# Side-chain swaps in a minibinder against a PepSY domain-containing protein

The starting design was a 90-residue minibinder that laid its fourth strand alongside a strand of its target, a PepSY domain-containing protein from Pseudomonadota.

Target sequence: MKTRHLLAALALAPAFAFAHGDIKCDVPKAEWQPQTALQAKLEKDGWKKVRKVKVENGCYEVYGFDENNKRAEKFYNPKTFELVNEVKKP

Starting design: MKKKYFKIILSPAYIDKNGNKIRSIYIHFPKEESSYYVGRIRNGKVIFSDDGEYEISPSIYAKITEAYKKAIKKGIPDEEIPFTIEEYEE

Here is the predicted structure of the unmutated complex.
């Protein structure tokens, strides 16, 4: 019973999932949706202001003010627009 | 080096939570793969941001406004206007 089922703890994400400098999106460029589509989706979903969008490590990095009017820096998959990660603000 | 190549692009149209028809206006720098919010078209009116992270010249404001007005005069619904203005800036 006590075999090599290492900590199959589903709570163990890869140790570096939170470091925004290590965030990568492995999506071929041909599959990307345009930046403006992400911008429009976020504004429709309630972001108060999308100030800047840039490509970083193959992801869309978005700066602005989120649904709660809080400064936010979030990374999105450029094909699916799923949130990949966010930078915590103090 | 002062030469810049940029595009003025519009987001897809959407309806905000107050019922306004919106297309956000961005200045996009293809070499840097970044876009900065500079304003919006709201219910057919071009409105430029006064607190944006990027400031564009008055001549570019005029080009955006003129291009939008031309499309409207031709009878193109504003949600259907495909719109990129390419520009070089020294």
């Amino acid at each position: 019973m006590k075999t090599r089922h290492l900590l199959a703890a589903l709570a163990l994400a890869p140790a570096f999932a939170f470091a925004h400098g290590d965030i990568k999106c492995d999506v071929p460029k041909a599959e990307w949706q345009p930046q403006t589509a992400l911008q429009a989706k976020l504004e429709k979903d309630g972001w108060k202001k999308v100030r800047k969008v840039k490509v970083e490590n193959g992801c869309y990095e978005v700066y602005g003010f989120d649904e709660n009017n809080k400064r936010a820096e979030k990374f999105y998959n450029p094909k699916t627009f799923e949130l990949v990660n966010e930078v915590k603000k103090p | 080096m002062k030469k810049k190549y940029f595009k003025i692009i519009l987001s897809p149209a959407y309806i905000d939570k107050n019922g306004n028809k919106i297309r956000s206006i961005y200045i996009h720098f293809p070499k840097e793969e970044s876009s900065y919010y500079v304003g919006r078209i709201r219910n057919g009116k071009v409105i430029f941001s006064d607190d944006g992270e990027y400031e564009i010249s008055p001549s570019i404001y005029a080009k955006i406004t003129e291009a939008y007005k031309k499309a409207i005069k031709k009878g193109i619904p504003d949600e259907e206007i495909p719109f990129t203005i390419e520009e070089y800036e020294e």

Binder Glu33, Ser35 and Tyr37 formed backbone hydrogen bonds with target Val55, Val53 and Arg51, respectively. Beside this pairing, binder Ile9, Ser11 and Pro12 rested against a target helix at Thr36, while binder Tyr14, Ser24 and Tyr26 hydrogen-bonded to Glu43 further along that helix. Salt bridges joined binder Glu33 to target Lys29 and binder Asp51 to target Lys49.

All structures here were predicted, and every binding outcome was computed from them rather than measured.

## Round 1: E33Y

The E33Y swap gave a binder predicted to be looser than the starting design. On the binder's fourth strand, Glu33 had combined its salt bridge to target Lys29 with backbone hydrogen bonds to target Gln35 and Val55. The variant could not be placed reliably, so lost charge pairing and added bulk were only plausible explanations. The starting design remained the running best.

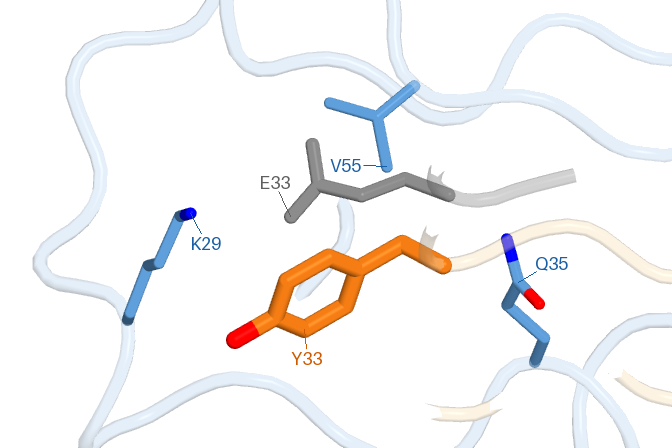
E33Y is shown with the old side chain in gray, the new one in orange, and target Lys29, Gln35 and Val55 in blue. The close-ups each come from a single predicted structure, whose polar contacts are dashed; the text counts only contacts that most of the models share.

## Round 2: S11R

When S11R was introduced, the computed verdict was impaired binding. Binder Ser11 had sat in a loop against target Thr36, and with arginine no dependable binding arrangement emerged. A long, charged side chain may have been hard to accommodate so near the helix. Serine stayed.

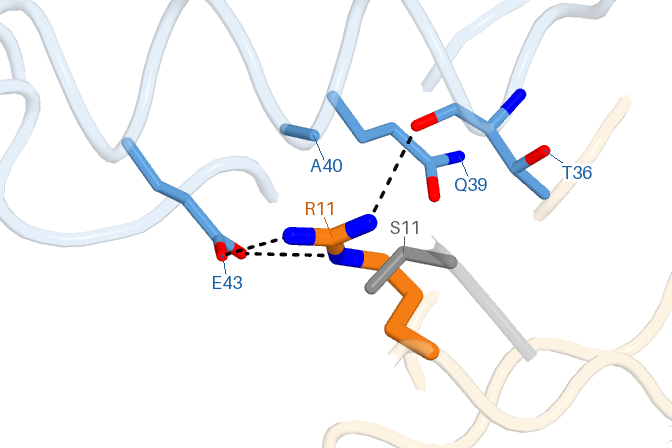
S11R is shown beside target Thr36, Gln39, Ala40 and Glu43.

## Round 3: S49R

Against the target, S49R made for an essentially unchanged binder in the prediction. Binder Ser49, in a loop, had made no consistent contact. Arginine brought a positive charge near target Arg51, but the repulsion apparently cost little. The swap was not kept.

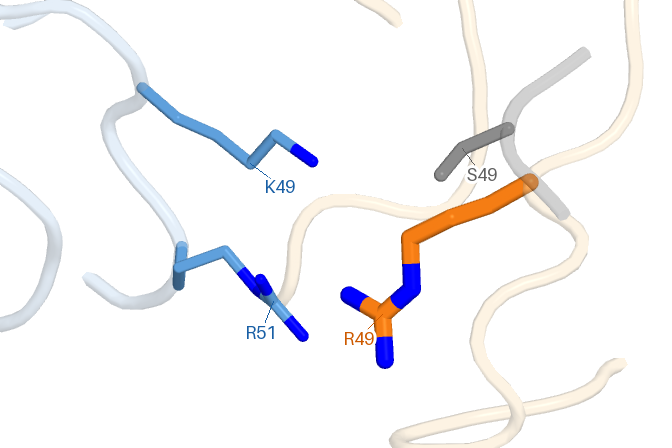
S49R is shown near target Lys49 and Arg51.

## Round 4: E86H

In the presence of E86H, modelled binding appeared enhanced. Neither glutamate nor histidine at this site on the binder's sixth strand touched the target consistently. Elsewhere, binder Ser11 lost its contact with target Thr36 and lay against Ala40. The contacts did not explain the gain, but the variant became the running best.

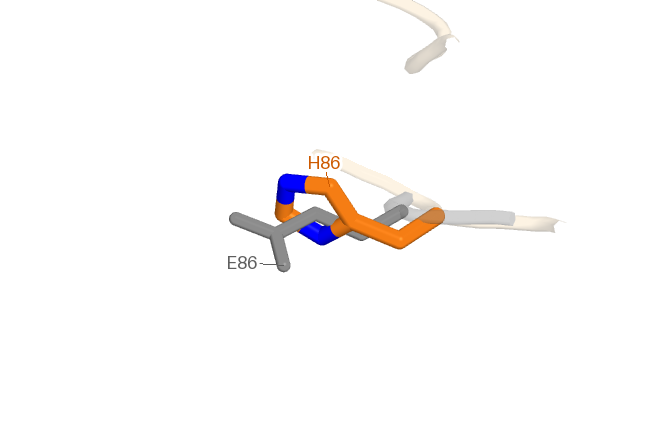
E86H is shown with no target residue close enough to be drawn.

## Round 5: P12S, Y26E and H28Y

Together, P12S, Y26E and H28Y were predicted to weaken binding severely. Binder Pro12 had rested on target Thr36 and Ala37. On the binder's third strand, Tyr26 had touched target Gln39 and hydrogen-bonded to Glu43 and the Val50 backbone, while binder His28 grazed target Gln35.

The variant found no reliable placement and was dropped. Replacing a ring that linked the target's helix and strand with an acid facing Glu43 was a plausible cause, although no swap was isolated.

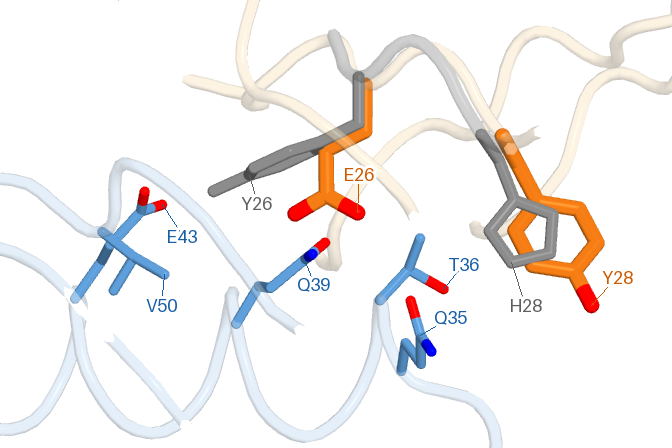
Y26E and H28Y are laid onto the earlier design's pose beside target Gln35, Gln39, Glu43 and Val50.

## Round 6: S11E

The computed reading of S11E was a probable loss in affinity. Where binder Ser11 had touched target Ala40, glutamate reached Thr36 and hydrogen-bonded to Gln39, but also approached the negative charge of target Glu43. Binder Pro12 lost its helix contacts, and binder Tyr14 its hydrogen bond to Glu43. Repulsion and disturbed neighbours seemingly outweighed the new bond, and serine was retained.

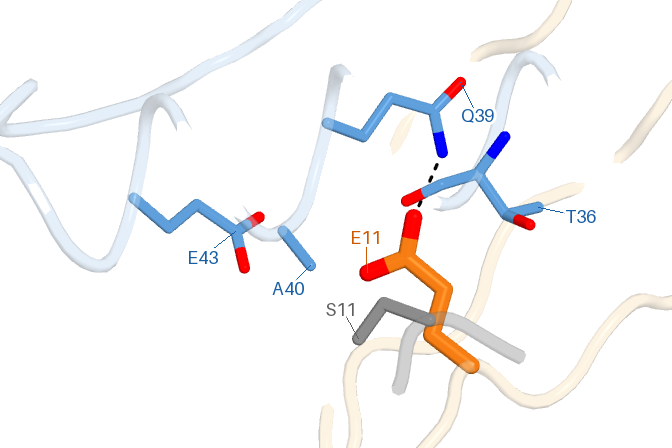
S11E is shown beside target Thr36, Gln39, Ala40 and Glu43.

## Round 7: G52E

G52E yielded a binder predicted to be about as tight as the running best. Binder Gly52, in a loop, had only brushed target Arg51, whereas glutamate formed salt bridges with Lys49 and Arg51. However, binder Asp51 and Glu53 lost their own bridges to those residues. The new acid seemed merely to take over its neighbours' partners, and it was not carried forward.

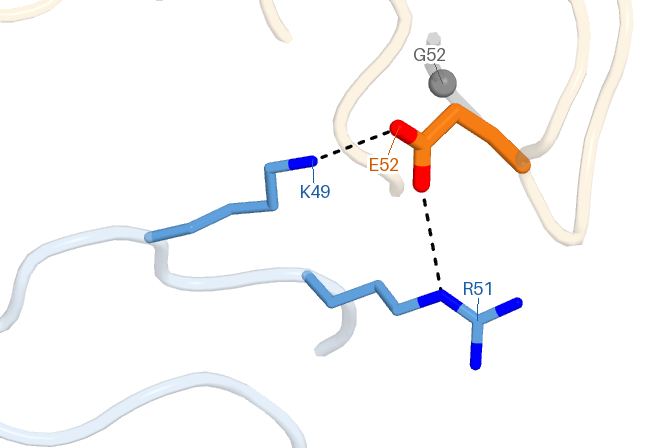
G52E is shown with target Lys49 and Arg51.

## Round 8: S35T

With S35T, the predicted verdict was impairment. Like serine at this site in the binder's pairing strand, threonine hydrogen-bonded to target Gln35 and the Val53 backbone, and it added a backbone bond to Gln35. Binder Glu53 also gained a salt bridge to target Lys52, yet binder Pro12 came away from target Thr36 and Ala37. The extra methyl group may have shifted the binder against the helix. Ser35 stayed.

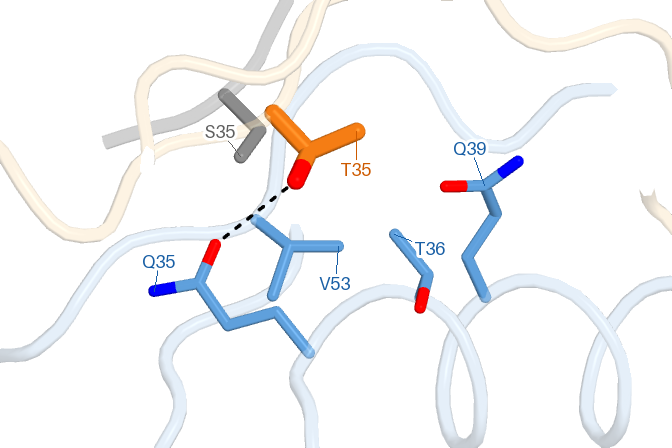
S35T is shown among target Gln35, Thr36, Gln39 and Val53.

## Round 9: E33Q, Y36Q and E53Q

E33Q, Y36Q and E53Q made for a worse binder in the model. Binder Gln33 kept the backbone pairing with target Val55 but lost the links to Lys29 and Gln35. Binder Gln36 lay against target Lys52 as tyrosine had, while loop residue Gln53 offered target Arg51 a hydrogen bond in place of a salt bridge. Weaker attraction to this basic surface was a likely, though unisolated, cause. The set was discarded.

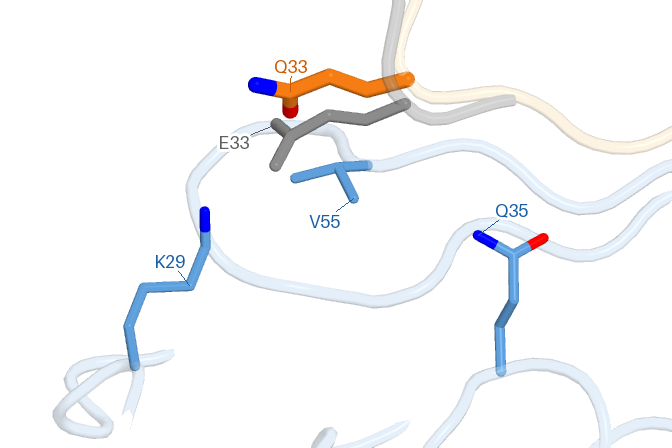
E33Q is shown with target Lys29, Gln35 and Val55.

## Round 10: Y26Q, H28Q and E53Q

With Y26Q, H28Q and E53Q present, predicted binding appeared greatly diminished. No trustworthy complex emerged, and none of the swaps was kept. Glutamine could supply neither the ring that binder Tyr26 had laid against target Gln39 nor the charge that binder Glu53 had offered target Arg51. Either loss may have mattered, as might the change at the lightly engaged binder His28.

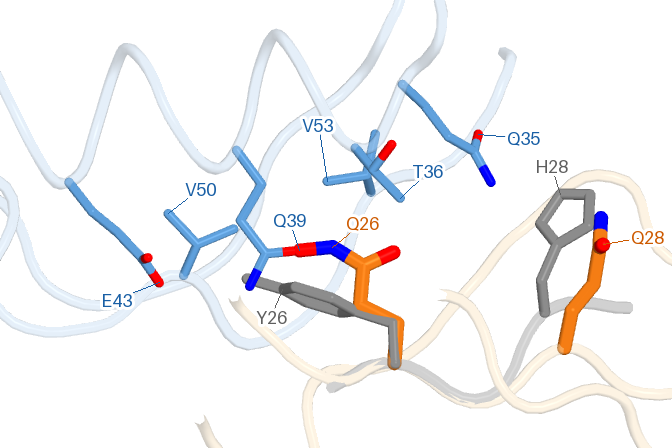
Y26Q and H28Q are shown near target Gln35, Gln39, Glu43 and Val50.

## Round 11: S11T

S11T was predicted to strengthen binding. Binder Ser11 had touched only target Ala40, whereas threonine nestled against Thr36, Gln39 and Ala40. Binder Tyr26 also gained contact with target Val50, and binder Lys17 no longer lay near the like charge of target Lys48, although binder Glu33 and Glu53 each gave up some contact.

A small, neutral, branched side chain apparently filled a space that had suited neither arginine nor glutamate. S11T joined E86H in the running best.

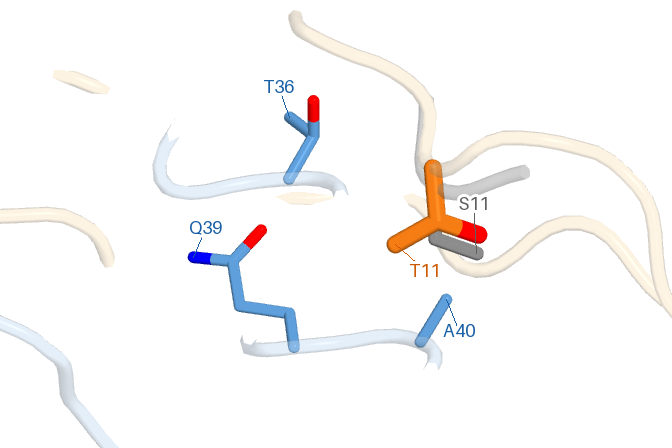
S11T is shown against target Thr36, Gln39 and Ala40.

## Round 12: Y26F

For Y26F, the prediction pointed to a probable loss in affinity. The binder's ring still lay against target Gln39 and Val50, but the hydrogen bond to Glu43 disappeared, and binder Thr11 lost contact with target Ala40. Since only a hydroxyl had been removed, this suggested that the polar tip mattered beyond the ring's packing. Tyrosine was retained.

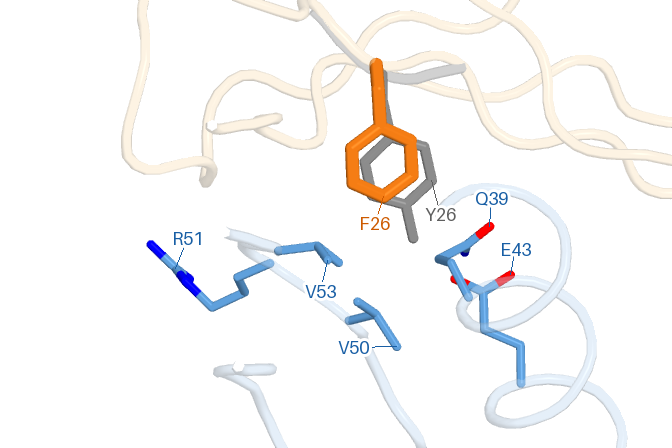
Y26F is shown with target Gln39, Glu43 and Val50.

## Round 13: P12A, Y14F and E87I

P12A, Y14F and E87I produced a binder expected to be looser than the running best. Binder Ala12 lacked proline's contacts with target Thr36 and Ala37. On the binder's second strand, Tyr14 had covered target Ala40, Glu43 and Lys44, whereas phenylalanine touched only Glu43 and could not hydrogen-bond to it. Binder position 87 made no lasting contact either way. Reduced coverage of the helix probably explained the result, and the set was dropped.

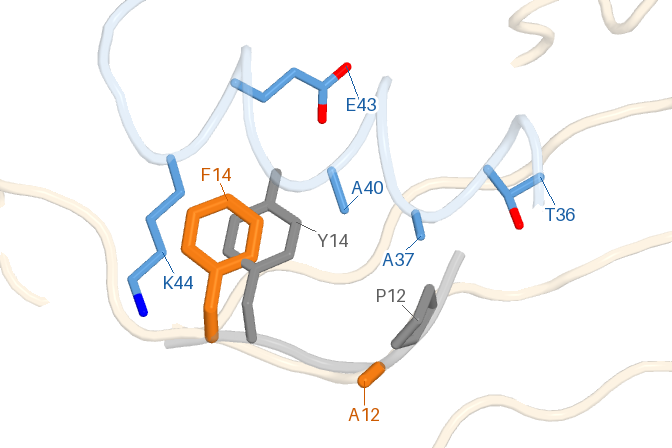
Y14F and P12A are shown along target Thr36, Ala37, Ala40, Glu43 and Lys44.

## Round 14: S34I

When S34I was introduced, the computed verdict was no real change. Binder Ser34, in the pairing strand, had skimmed target Lys52, Val53 and Lys54. Isoleucine lay against both lysines, and binder Glu53 gained a salt bridge to target Lys52. Contact with such flexible side chains may have been worth little, and the swap was not adopted.

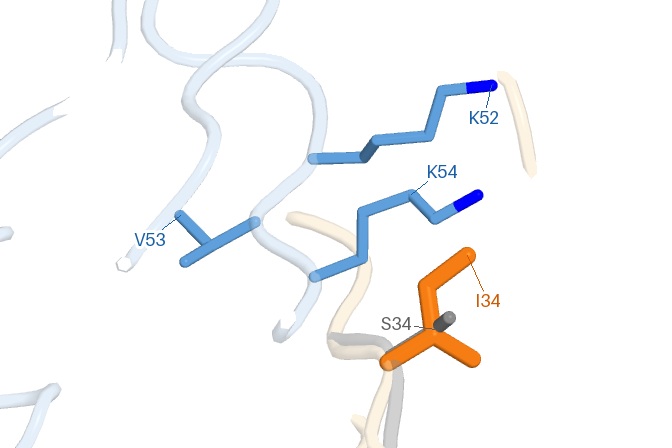
S34I is shown beside target Lys52, Val53 and Lys54.

## Round 15: Y26F, S35E and D51W

Y26F, S35E and D51W made for a far worse predicted binder, which could not be positioned with confidence. The swaps removed binder groups that had bonded to target Glu43, Gln35 and Lys49, respectively. Y26F alone had been less damaging, so the long acid in the pairing strand, the tryptophan in the loop, or both probably added to the loss. None was kept.

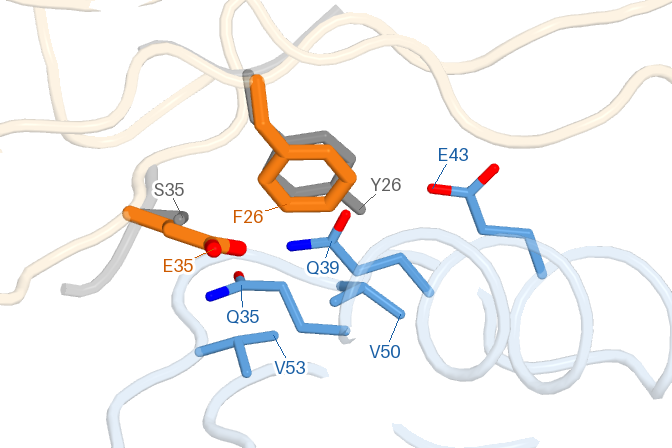
Y26F and S35E are laid onto the earlier design's pose near target Gln35, Gln39, Glu43, Val50 and Val53.

## Round 16: Y36W

In the presence of Y36W, modelled binding appeared unaffected. Binder Tyr36 had both leaned on target Lys52 and hydrogen-bonded to it. Tryptophan kept only the packing, while binder Glu53 gained contact with target Arg51. This hydroxyl therefore seemed dispensable, but the running best kept tyrosine.

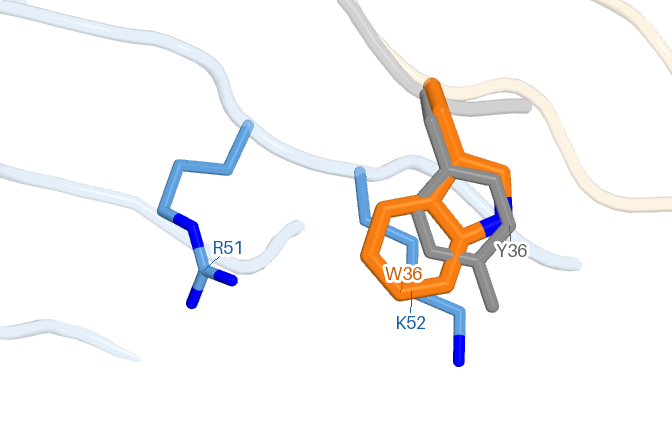
Y36W is shown with target Arg51 and Lys52.

## Round 17: Y14E, Y36W and E53D

Y14E, Y36W and E53D were predicted to weaken binding sharply. Binder Glu14 touched only target Lys44, giving up tyrosine's contacts with Ala40 and Glu43, and binder Thr11 and Pro12 lost part of their hold on the helix. Binder Trp36 still met target Lys52, and binder Asp53 preserved the salt bridge to target Arg51. Since Y36W alone had been neutral, suspicion fell mainly on the acid placed near target Glu43, though E53D could not be excluded. The set was rejected.

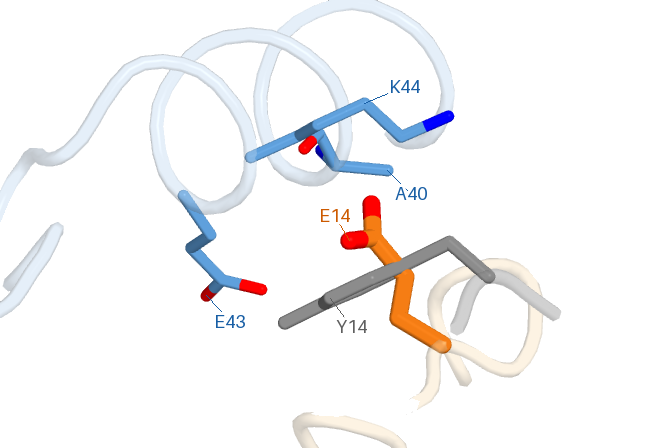
Y14E is shown beside target Ala40, Glu43 and Lys44.

## Round 18: I9E, H28Y and Y37F

The computed reading of I9E, H28Y and Y37F was a probable gain in affinity. On the binder's first strand, Glu9 only grazed target Thr36, where isoleucine had made firm contact. Binder Tyr28 settled against target Gln35, which histidine had scarcely reached, and binder Glu33 regained its backbone bond to that residue. Binder Phe37 preserved both the backbone pairing and the packing with target Arg51. Better coverage of Gln35 was a plausible explanation, but no swap was tested alone. All three were carried forward.

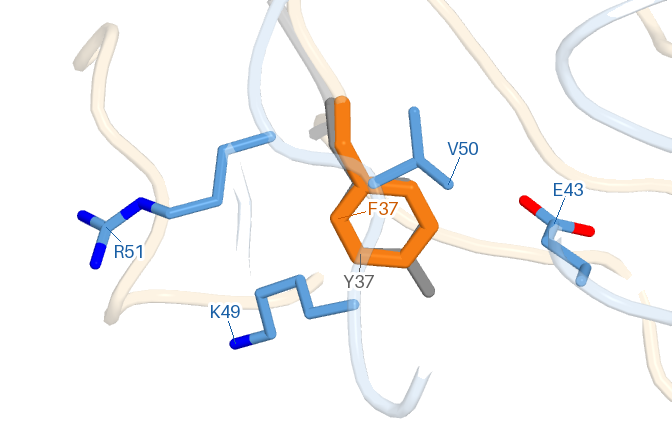
Y37F is shown near target Glu43, Lys49, Val50 and Arg51.

## The resulting design

The overall best design carried I9E, S11T, H28Y, Y37F and E86H. It was predicted to bind far better than the start, with a confidently modelled interface.

Final sequence: MKKKYFKIELTPAYIDKNGNKIRSIYIYFPKEESSYFVGRIRNGKVIFSDDGEYEISPSIYAKITEAYKKAIKKGIPDEEIPFTIHEYEE

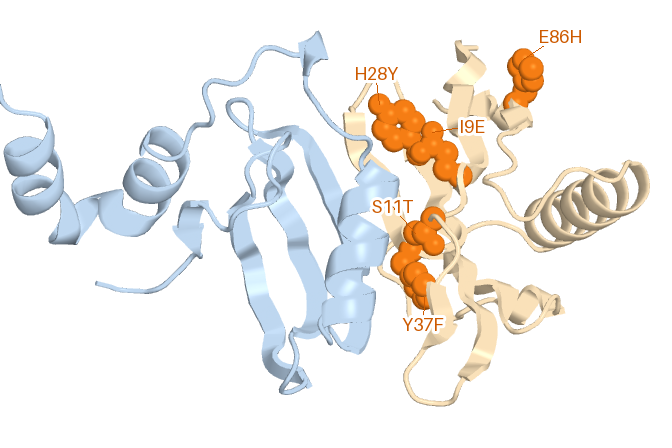
The final complex is shown with the target in pale blue, the binder in pale orange, and side chains that differ from the start as orange spheres.

## What the target wants from a binder

The predictions favored a binder that paired with the target's strand while covering the adjacent helix. Binder positions 33, 35 and 37 carried the backbone pairing, with glutamate preferred at 33 for target Lys29, a small serine at 35, and an aromatic ring retained at 37. Loop acids complemented target Lys49 and Arg51, but a further acid at binder position 52 added nothing evident, nor did extra bulk at 34 or 36.

Against the helix, the favored binder had a compact threonine at 11, proline at 12, and the hydroxyls of Tyr14, Ser24 and Tyr26 around target Glu43, with the most direct evidence among these hydroxyls for Tyr26. Binder Tyr28 against target Gln35 was supported only as part of a combination.

The predictions argued against long, charged side chains at binder position 11, branching at 35 and loss of the hydroxyl at 26. Less directly, they disfavored acids at 14 or 26 and neutral replacements for binder Glu33 and Glu53. New contacts did not pay when they came at the cost of the binder's existing hold on the helix.